The binder covered a largely hydrophobic surface on a methyltransferase domain-containing protein from unclassified Candidatus Gracilibacteria, where loops rich in leucine and proline adjoined strands bearing aromatic and basic side chains. All structures and effects on binding described here came from prediction, and none from a laboratory test.

Target sequence: MSFLKSVFSNYRTIGAISPSSPFLYKQMISPMDLSYDIHIVEFGAGSGTFTDALLKKITLGSSLSIFEIDPLFIKKLQLKYKGDNRVVVYSLGAEESTKFFEPESIDYIISSLPFGFMNSALVFHILESAKHILKKQGKFIQFQYFLQNKKHIHQIFPKVRYRFTLLNLPPAFIYICKK

Starting binder, a helical minibinder of 94 residues: NLERLGRELAALGKRLSKKKSLTAADRREARALMTEYGDAYIADAARQLGSELENDDGEMSSPEALAAKLRRRIASWSDRELREDLARMRAIYQ

Predicted structure:
């Protein structure tokens, strides 16, 4: 647990410190159909930068469920979204998400979890959990700097598209995964 | 090759972080090494993913076109942007 917390903290310093770029949010949101009430899960929200971008675009009848394990981020997120009925913050790892949602009930899952620094069994568990709760037409959308986890992702999701962001160095990948 | 270039950028970032201002030589060194890294990054991505990749505009592009686009962005970066990207390399590779 403490090792994973340390890895998450370092990754969030690296990945999330890229200035909260409207281009990145746009690229992650663009695969979504926002024209109706949707149910979104976010794995690893950090300070809520992507969360804020989502909330500006989704309907009042939509939902956004956050899974976060860092106590400082959890406290910040809970205070920040206290007045927004669409938001629920779970103080739990992403692999626990199957305990809270019916199978095939979620439209989109967005993740910036640092899979490259995580144990393979845990990465596999998170991806299986994501696949389990996603609707047949749902999408899992993952931000990463590197392709280390390509094999894990392809083992779980048969349809994967890759998009580059060329805003910074290193460039970043957005995996757009379908069941 | 990509890991080596990343470590070189991290080392450069450490050295330049000690300076209050960047010289023209510092900028040239940073941009050259960043270009080499960016070319290697995109080549590695193409080897793993295939001949065309979706860019940030949503269009499919060749690795050559993506590399050219990234090189143009590197050439245009201010001192602040150069320092931000070097700091990111330090965080990733050190």
């Amino acid at each position: 647990m403490s090792f994973l917390k340390s890895v998450f903290s370092n990754y969030r310093t690296i990945g999330a410190i890229s200035p909260s770029s409207p281009f990145l949010y746009k690229q992650m949101i663009s695969p979504m159909d926002l024209s109706y009430d949707i149910h979104i899960v976010e794995f690893g929200a950090g300070s809520g930068t992507f969360t804020d971008a989502l909330l500006k675009k989704i309907t009042l009848g939509s939902s956004l469920s956050i899974f976060e394990i860092d106590p400082l981020f959890i406290k910040k997120l809970q205070l920040k979204y206290k007045g927004d009925n669409r938001v629920v913050v779970y103080s739990l790892g992403a692999e626990e998400s199957t305990k809270f949602f019916e199978p095939e009930s979620i439209d989109y899952i967005i993740s910036s979890l640092p899979f490259g620094f995580m144990n393979s069994a845990l990465v596999f568990h998170i991806l299986e959990s994501a696949k389990h709760i996603l609707k047949k037409q749902g999408k899992f959308i993952q931000f990463q700097y590197f392709l280390q986890n390509k094999k894990h992702i392809h083992q779980i999701f048969p349809k994967v598209r890759y998009r580059f962001t060329l805003l910074n160095l290193p460039p970043a990948f957005i995996y757009i995964c379908k069941k | 090759n990509l890991e080596r270039l990343g470590r070189e950028l991290a080392a450069l970032g450490k050295r330049l972080s000690k300076k209050k201002s960047l010289t023209a030589a510092d900028r040239r060194e940073a941009r050259a090494l960043m270009t080499e890294y960016g070319d290697a990054y995109i080549a590695d991505a193409a080897r793993q993913l295939g001949s065309e990749l979706e860019n940030d505009d949503g269009e499919m592009s060749s690795p050559e076109a993506l590399a050219a686009k990234l090189r143009r962005r590197i050439a245009s970066w201010s001192d602040r942007e150069l320092r931000e990207d070097l700091a990111r390399m330090r965080a990733i590779y050190q």

Each variant was built on the incumbent, the best design up to that point, and compared with it.

## Variant 1: Glu84Gly

For the Glu84Gly variant, the predicted strength of binding persisted. Position 84, in the binder's fourth helix, made no lasting contact with the target as either residue, which probably explained the tolerance. The incumbent kept its glutamate.

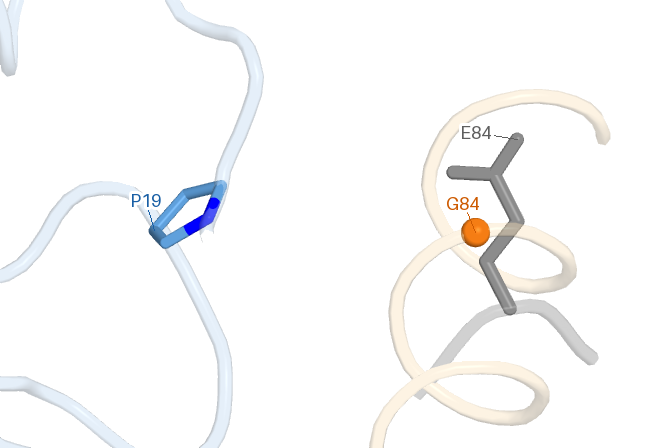
Glu84Gly near target Pro19, with the old side chain in gray, the new one in orange and target residues in blue. Dashes in these pictures mark polar contacts in a single prediction; a bond that most other predictions lack is treated as absent in the text.

## Variant 2: Met34Leu

For this binder, Met34Leu hindered predicted binding. Both residues packed against target Leu169 from the second helix, but binder Tyr41 lost touch with target Phe146, and binder Arg88 lost its hydrogen bond to the Leu169 backbone. The shorter, branched leucine may have shifted the surrounding packing. Methionine stayed.

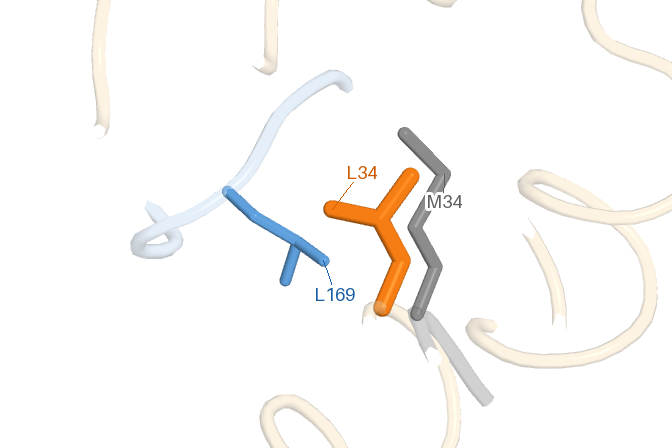
Met34Leu beside target Leu169.

## Variant 3: Tyr41His

All told, the Tyr41His variant was predicted to bind the target more strongly. From the second helix, tyrosine had hydrogen-bonded to the backbone of target Tyr145 and Pro171. Histidine kept the Tyr145 bond and the packing on Phe146, Pro171 and Phe173, gave up the Pro171 bond, and traded contact with Pro170 for Phe164. Binder Arg88 also reached target Ile17. A smaller ring that could still hydrogen-bond perhaps fitted this aromatic patch better. This variant became the incumbent.

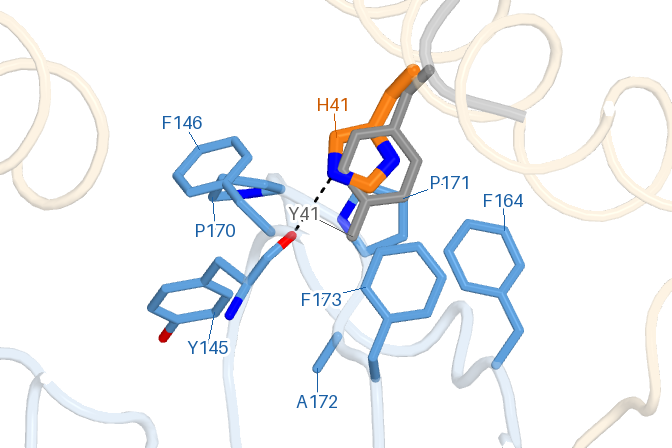
Tyr41His among target Tyr145, Phe146, Phe164, Pro170, Pro171 and Phe173.

## Variant 4: Met89His

In this binder, Met89His reduced predicted binding. Methionine in the fourth helix had covered target Leu169 and Pro170, whereas histidine touched only Pro170. Binder Met34 and Tyr37 also lost their hold on this loop. A rigid, polar ring seemed a poor replacement for a flexible, nonpolar chain, and it was not kept.

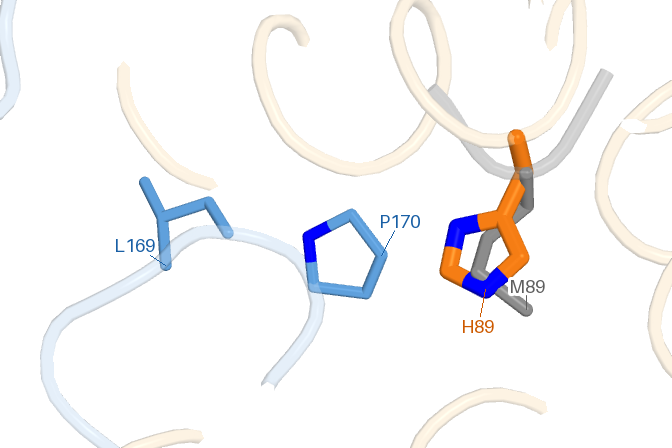
Met89His beside target Leu169 and Pro170.

## Variant 5: Met34Gln

Carrying Met34Gln, the modelled complex appeared less stable than the incumbent. Glutamine still touched target Leu169, but binder Tyr37 no longer did, and binder Trp77 left target Asn168. With leucine also disfavored, position 34 seemed to need methionine's combination of reach and hydrophobicity. The incumbent stood.

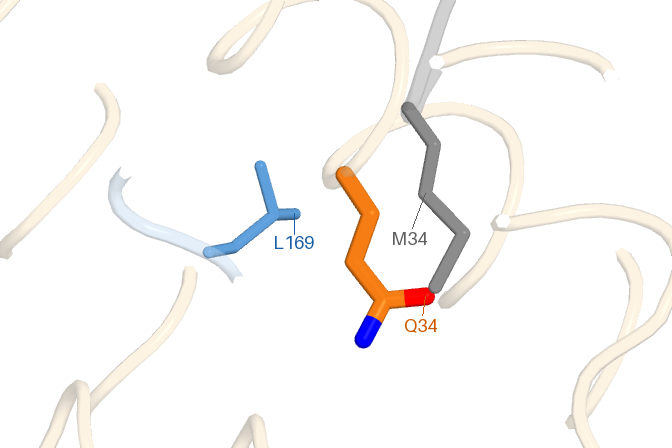
Met34Gln next to target Leu169.

## Variant 6: Glu54Thr

With Glu54Thr, binding to the target dropped, according to the model. This binder loop residue had formed salt bridges with target Arg161 and Arg163 while pairing with the backbone of Phe164. Threonine kept that pairing and hydrogen-bonded to the Tyr162 backbone, but the loss of complementary charge probably outweighed the gain. Glutamate was retained.

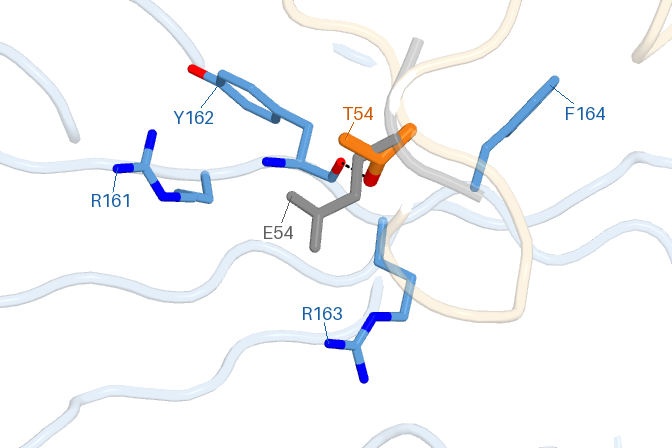
Glu54Thr against target Arg161, Tyr162, Arg163 and Phe164.

## Variant 7: Met89Ala

For the Met89Ala variant, the computed strength of binding shrank. Alanine made no sustained contact where methionine had packed on target Leu169 and Pro170. Like histidine, it left Leu169 less covered, suggesting that the site needed a long, nonpolar side chain. Met89 remained.

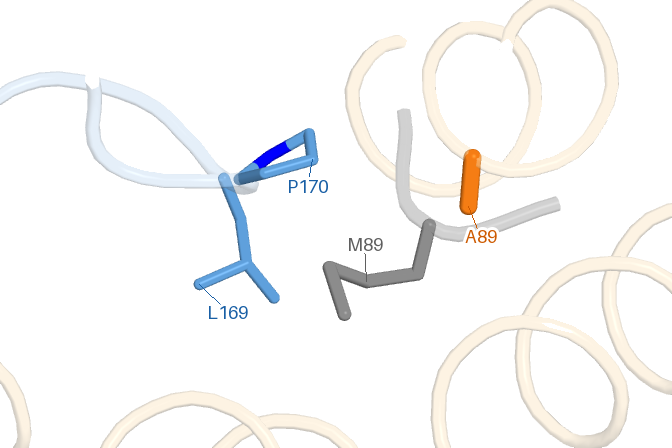
Met89Ala near target Leu169 and Pro170.

## Variant 8: Met34Tyr, Leu49Phe, Glu54Tyr

For this binder, Met34Tyr, Leu49Phe and Glu54Tyr together severely hindered predicted binding. The model could not place the binder reliably, so the new contacts were unknown. Leu49, in the second helix, had nestled among target Leu147, Lys150, Tyr162 and Phe173. Crowding there or at position 34 was plausible, as was a penalty for removing Glu54's charge, but the causes could not be separated. The set was discarded.

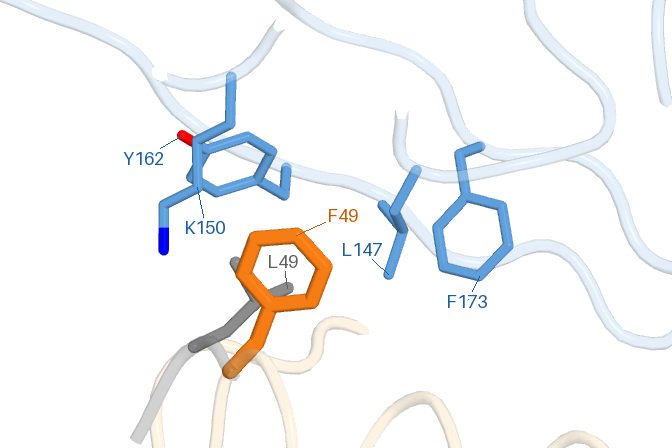
Leu49Phe with target Leu147, Lys150, Tyr162 and Phe173.

## Variant 9: Arg88Leu

All told, the Arg88Leu variant was expected to bind the target more weakly. From the fourth helix, arginine had combined packing with hydrogen bonds to target Tyr145 and the backbone of Ile17 and Leu169. Leucine only packed on Tyr145 and Pro170. The position apparently needed a polar tip as well as a hydrocarbon stem, and arginine stayed.

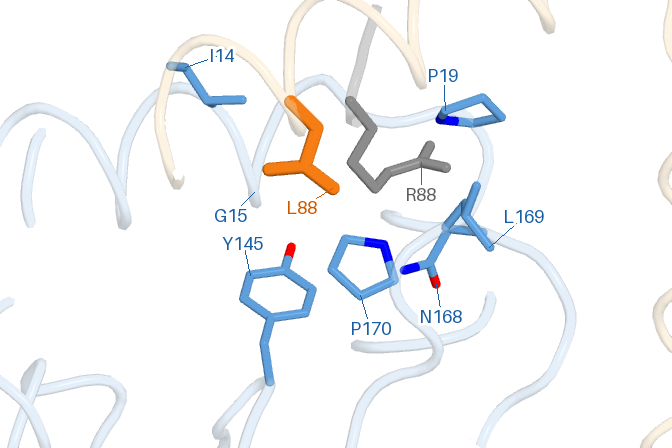
Arg88Leu near target Tyr145, Asn168, Leu169 and Pro170.

## Variant 10: Tyr37Leu, Ala91Ile, Tyr93Phe

In this binder, Tyr37Leu, Ala91Ile and Tyr93Phe sharply reduced predicted binding. In the second helix, Leu37 lost the tyrosine's packing on target Leu169 and Pro170. In the fourth, Ile91 merely grazed target Ile14 and Ala16 where alanine had packed on Ile17, while Phe93 gained firmer contact with Phe146. Uncovering the Leu169 loop may have contributed, though no substitution was tested alone. None was kept.

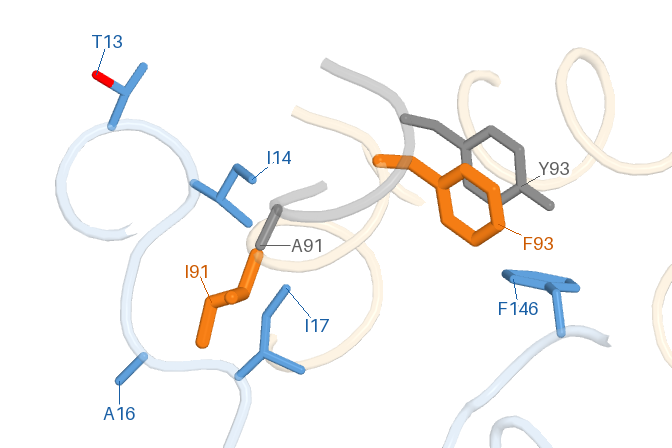
Ala91Ile and Tyr93Phe near target Ile14, Ala16, Ile17 and Phe146.

## Variant 11: Ile42Tyr, Gln48Arg, Leu49Gln

Carrying Ile42Tyr, Gln48Arg and Leu49Gln in the second helix, the modelled complex appeared far less stable than the incumbent. Tyr42 added target Pro171 to its Phe164 contact, but binder His41 lost Phe164. Arg48 still touched target Leu147, and Gln49 hydrogen-bonded to Lys150 while losing Phe173. Crowding, an amide in a mostly nonpolar site or added positive charge near Lys150 could each have mattered. The incumbent was unchanged.

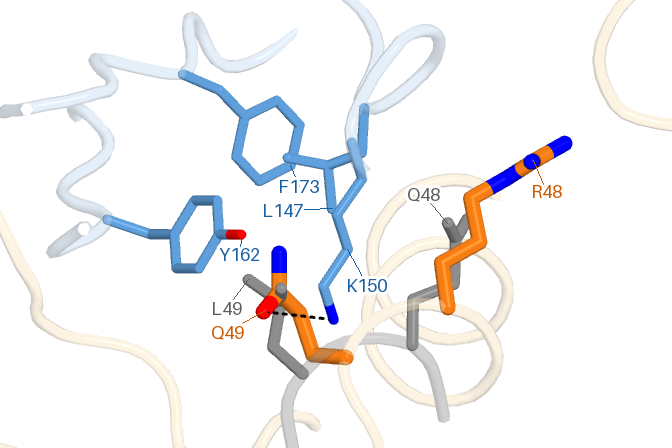
Leu49Gln and Gln48Arg beside target Leu147, Lys150, Tyr162 and Phe173.

## Variant 12: Ala45Glu, Leu53Phe, Glu54Ile

With Ala45Glu, Leu53Phe and Glu54Ile, modelled binding dropped steeply. Glu45, in the second helix, extended beyond alanine's contact with target Phe173 to Phe146 and Leu147, hydrogen-bonding to the latter's backbone. In the loop, Phe53 packed on target Phe164 and Phe173, where leucine had only brushed Phe164, but Ile54 lost the salt bridges. That loss and a charge among hydrophobic residues were plausible costs, though neither was isolated here. The set was dropped.

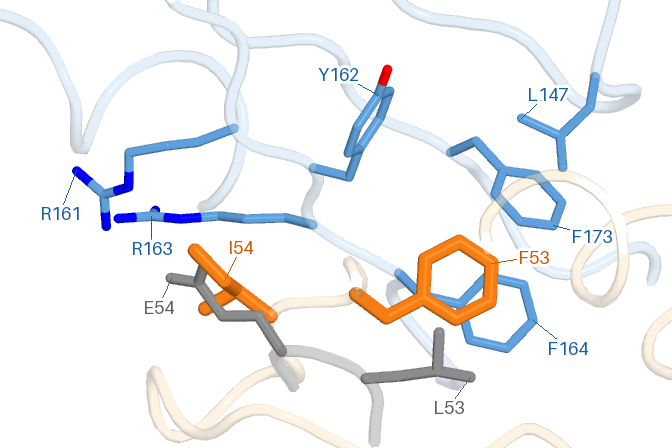
Glu54Ile and Leu53Phe near target Arg161, Arg163, Phe164 and Phe173.

## Variant 13: Leu66Phe, Leu70Phe, Asp85Asn

For the variant with Leu66Phe, Leu70Phe and Asp85Asn, the predicted strength of binding grew. Both third-helix leucines had packed only on target Leu166. Phe66 now also reached Phe164, and Phe70 spread across Asn168, Leu169 and Pro171. In the fourth helix, Asn85 kept aspartate's packing and hydrogen bond to the Leu169 backbone. The larger rings may have filled spare room along the loop, although the credit belonged to the set, which became the incumbent.

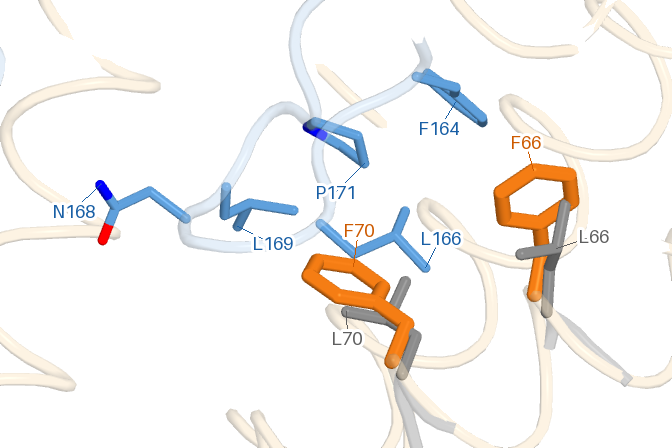
Leu70Phe and Leu66Phe against target Phe164, Leu166, Asn168, Leu169 and Pro171.

## Variant 14: Ile92Arg

For this binder, Ile92Arg hindered predicted binding. Isoleucine in the fourth helix had packed on target Tyr145, Phe146 and Pro170. Arginine lost Tyr145, and binder His41 lost its hydrogen bond to that residue's backbone. A long, charged chain probably suited this nonpolar site poorly. Isoleucine stayed.

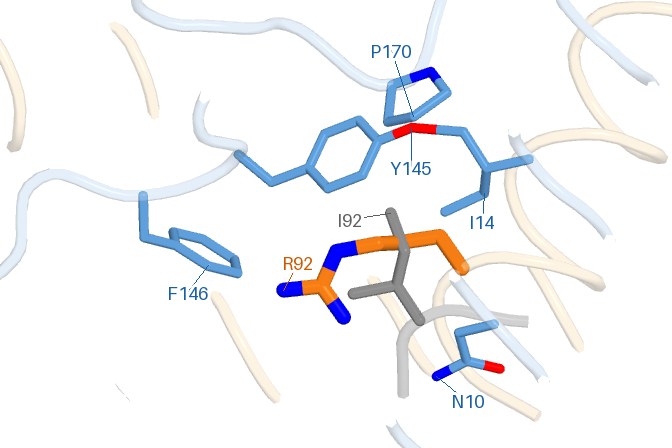
Ile92Arg beside target Tyr145, Phe146 and Pro170.

## Variant 15: Phe70Leu, Ala87Pro, Ile92Met

All told, the variant with Phe70Leu, Ala87Pro and Ile92Met was predicted to bind far more weakly. Leu70 only skimmed the target loop that phenylalanine had covered, and binder Leu9, Tyr37 and Asn85 lost their packing on target Leu169. Met92 kept isoleucine's partners. Position 87 had no stable target contact either way, but proline could have distorted the fourth helix. The individual effects remained unresolved, and the incumbent stood.

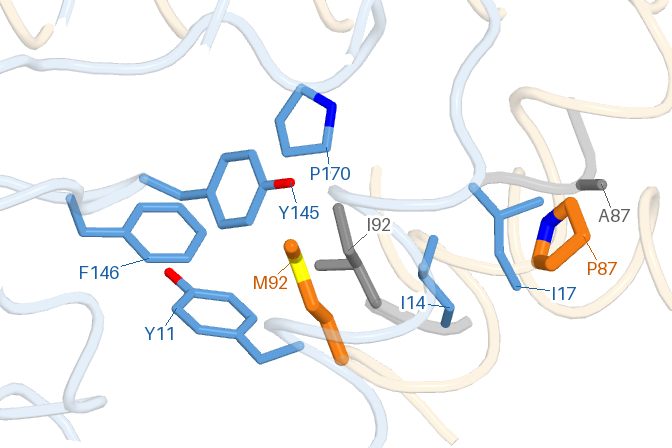
Ile92Met and Ala87Pro, with target Tyr145, Phe146 and Pro170.

## The final design

The best design was variant 13, carrying Tyr41His, Leu66Phe, Leu70Phe and Asp85Asn. It was predicted to bind far better than the starting design, with a confidently modelled interface.

Final sequence: NLERLGRELAALGKRLSKKKSLTAADRREARALMTEYGDAHIADAARQLGSELENDDGEMSSPEAFAAKFRRRIASWSDRELRENLARMRAIYQ

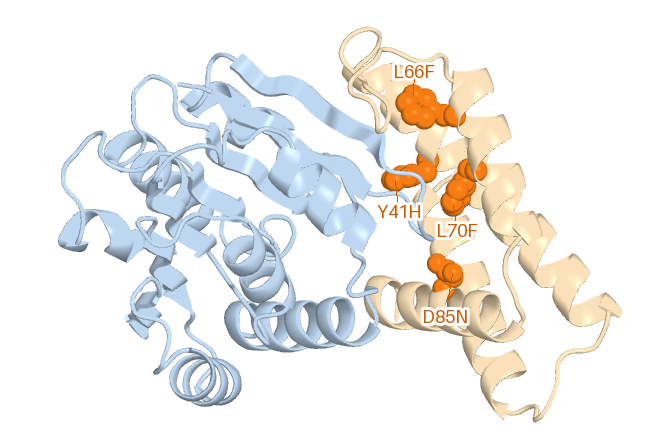
The final complex, with the target in pale blue, the binder in pale orange and side chains that differ from the start as orange spheres.

## What the target wanted

The predictions favored close nonpolar coverage of the target loop from Leu166 to Pro171. Binder Met34 and Met89 suited this with long, flexible chains, alongside Tyr37 and the rings of Phe66 and Phe70, which were favored jointly with Asn85. At the target's aromatic patch, the model preferred histidine to tyrosine at binder position 41 and isoleucine to arginine at 92. It also favored two charged anchors on the binder: Glu54 facing target Arg161 and Arg163, and Arg88 hydrogen-bonding to the target backbone.

The predictions argued against shortening either methionine or making it polar, and against removing either anchor. Polar replacements at binder Ala45 or Leu49 and a proline in the fourth helix also warranted caution, although they appeared only in combinations.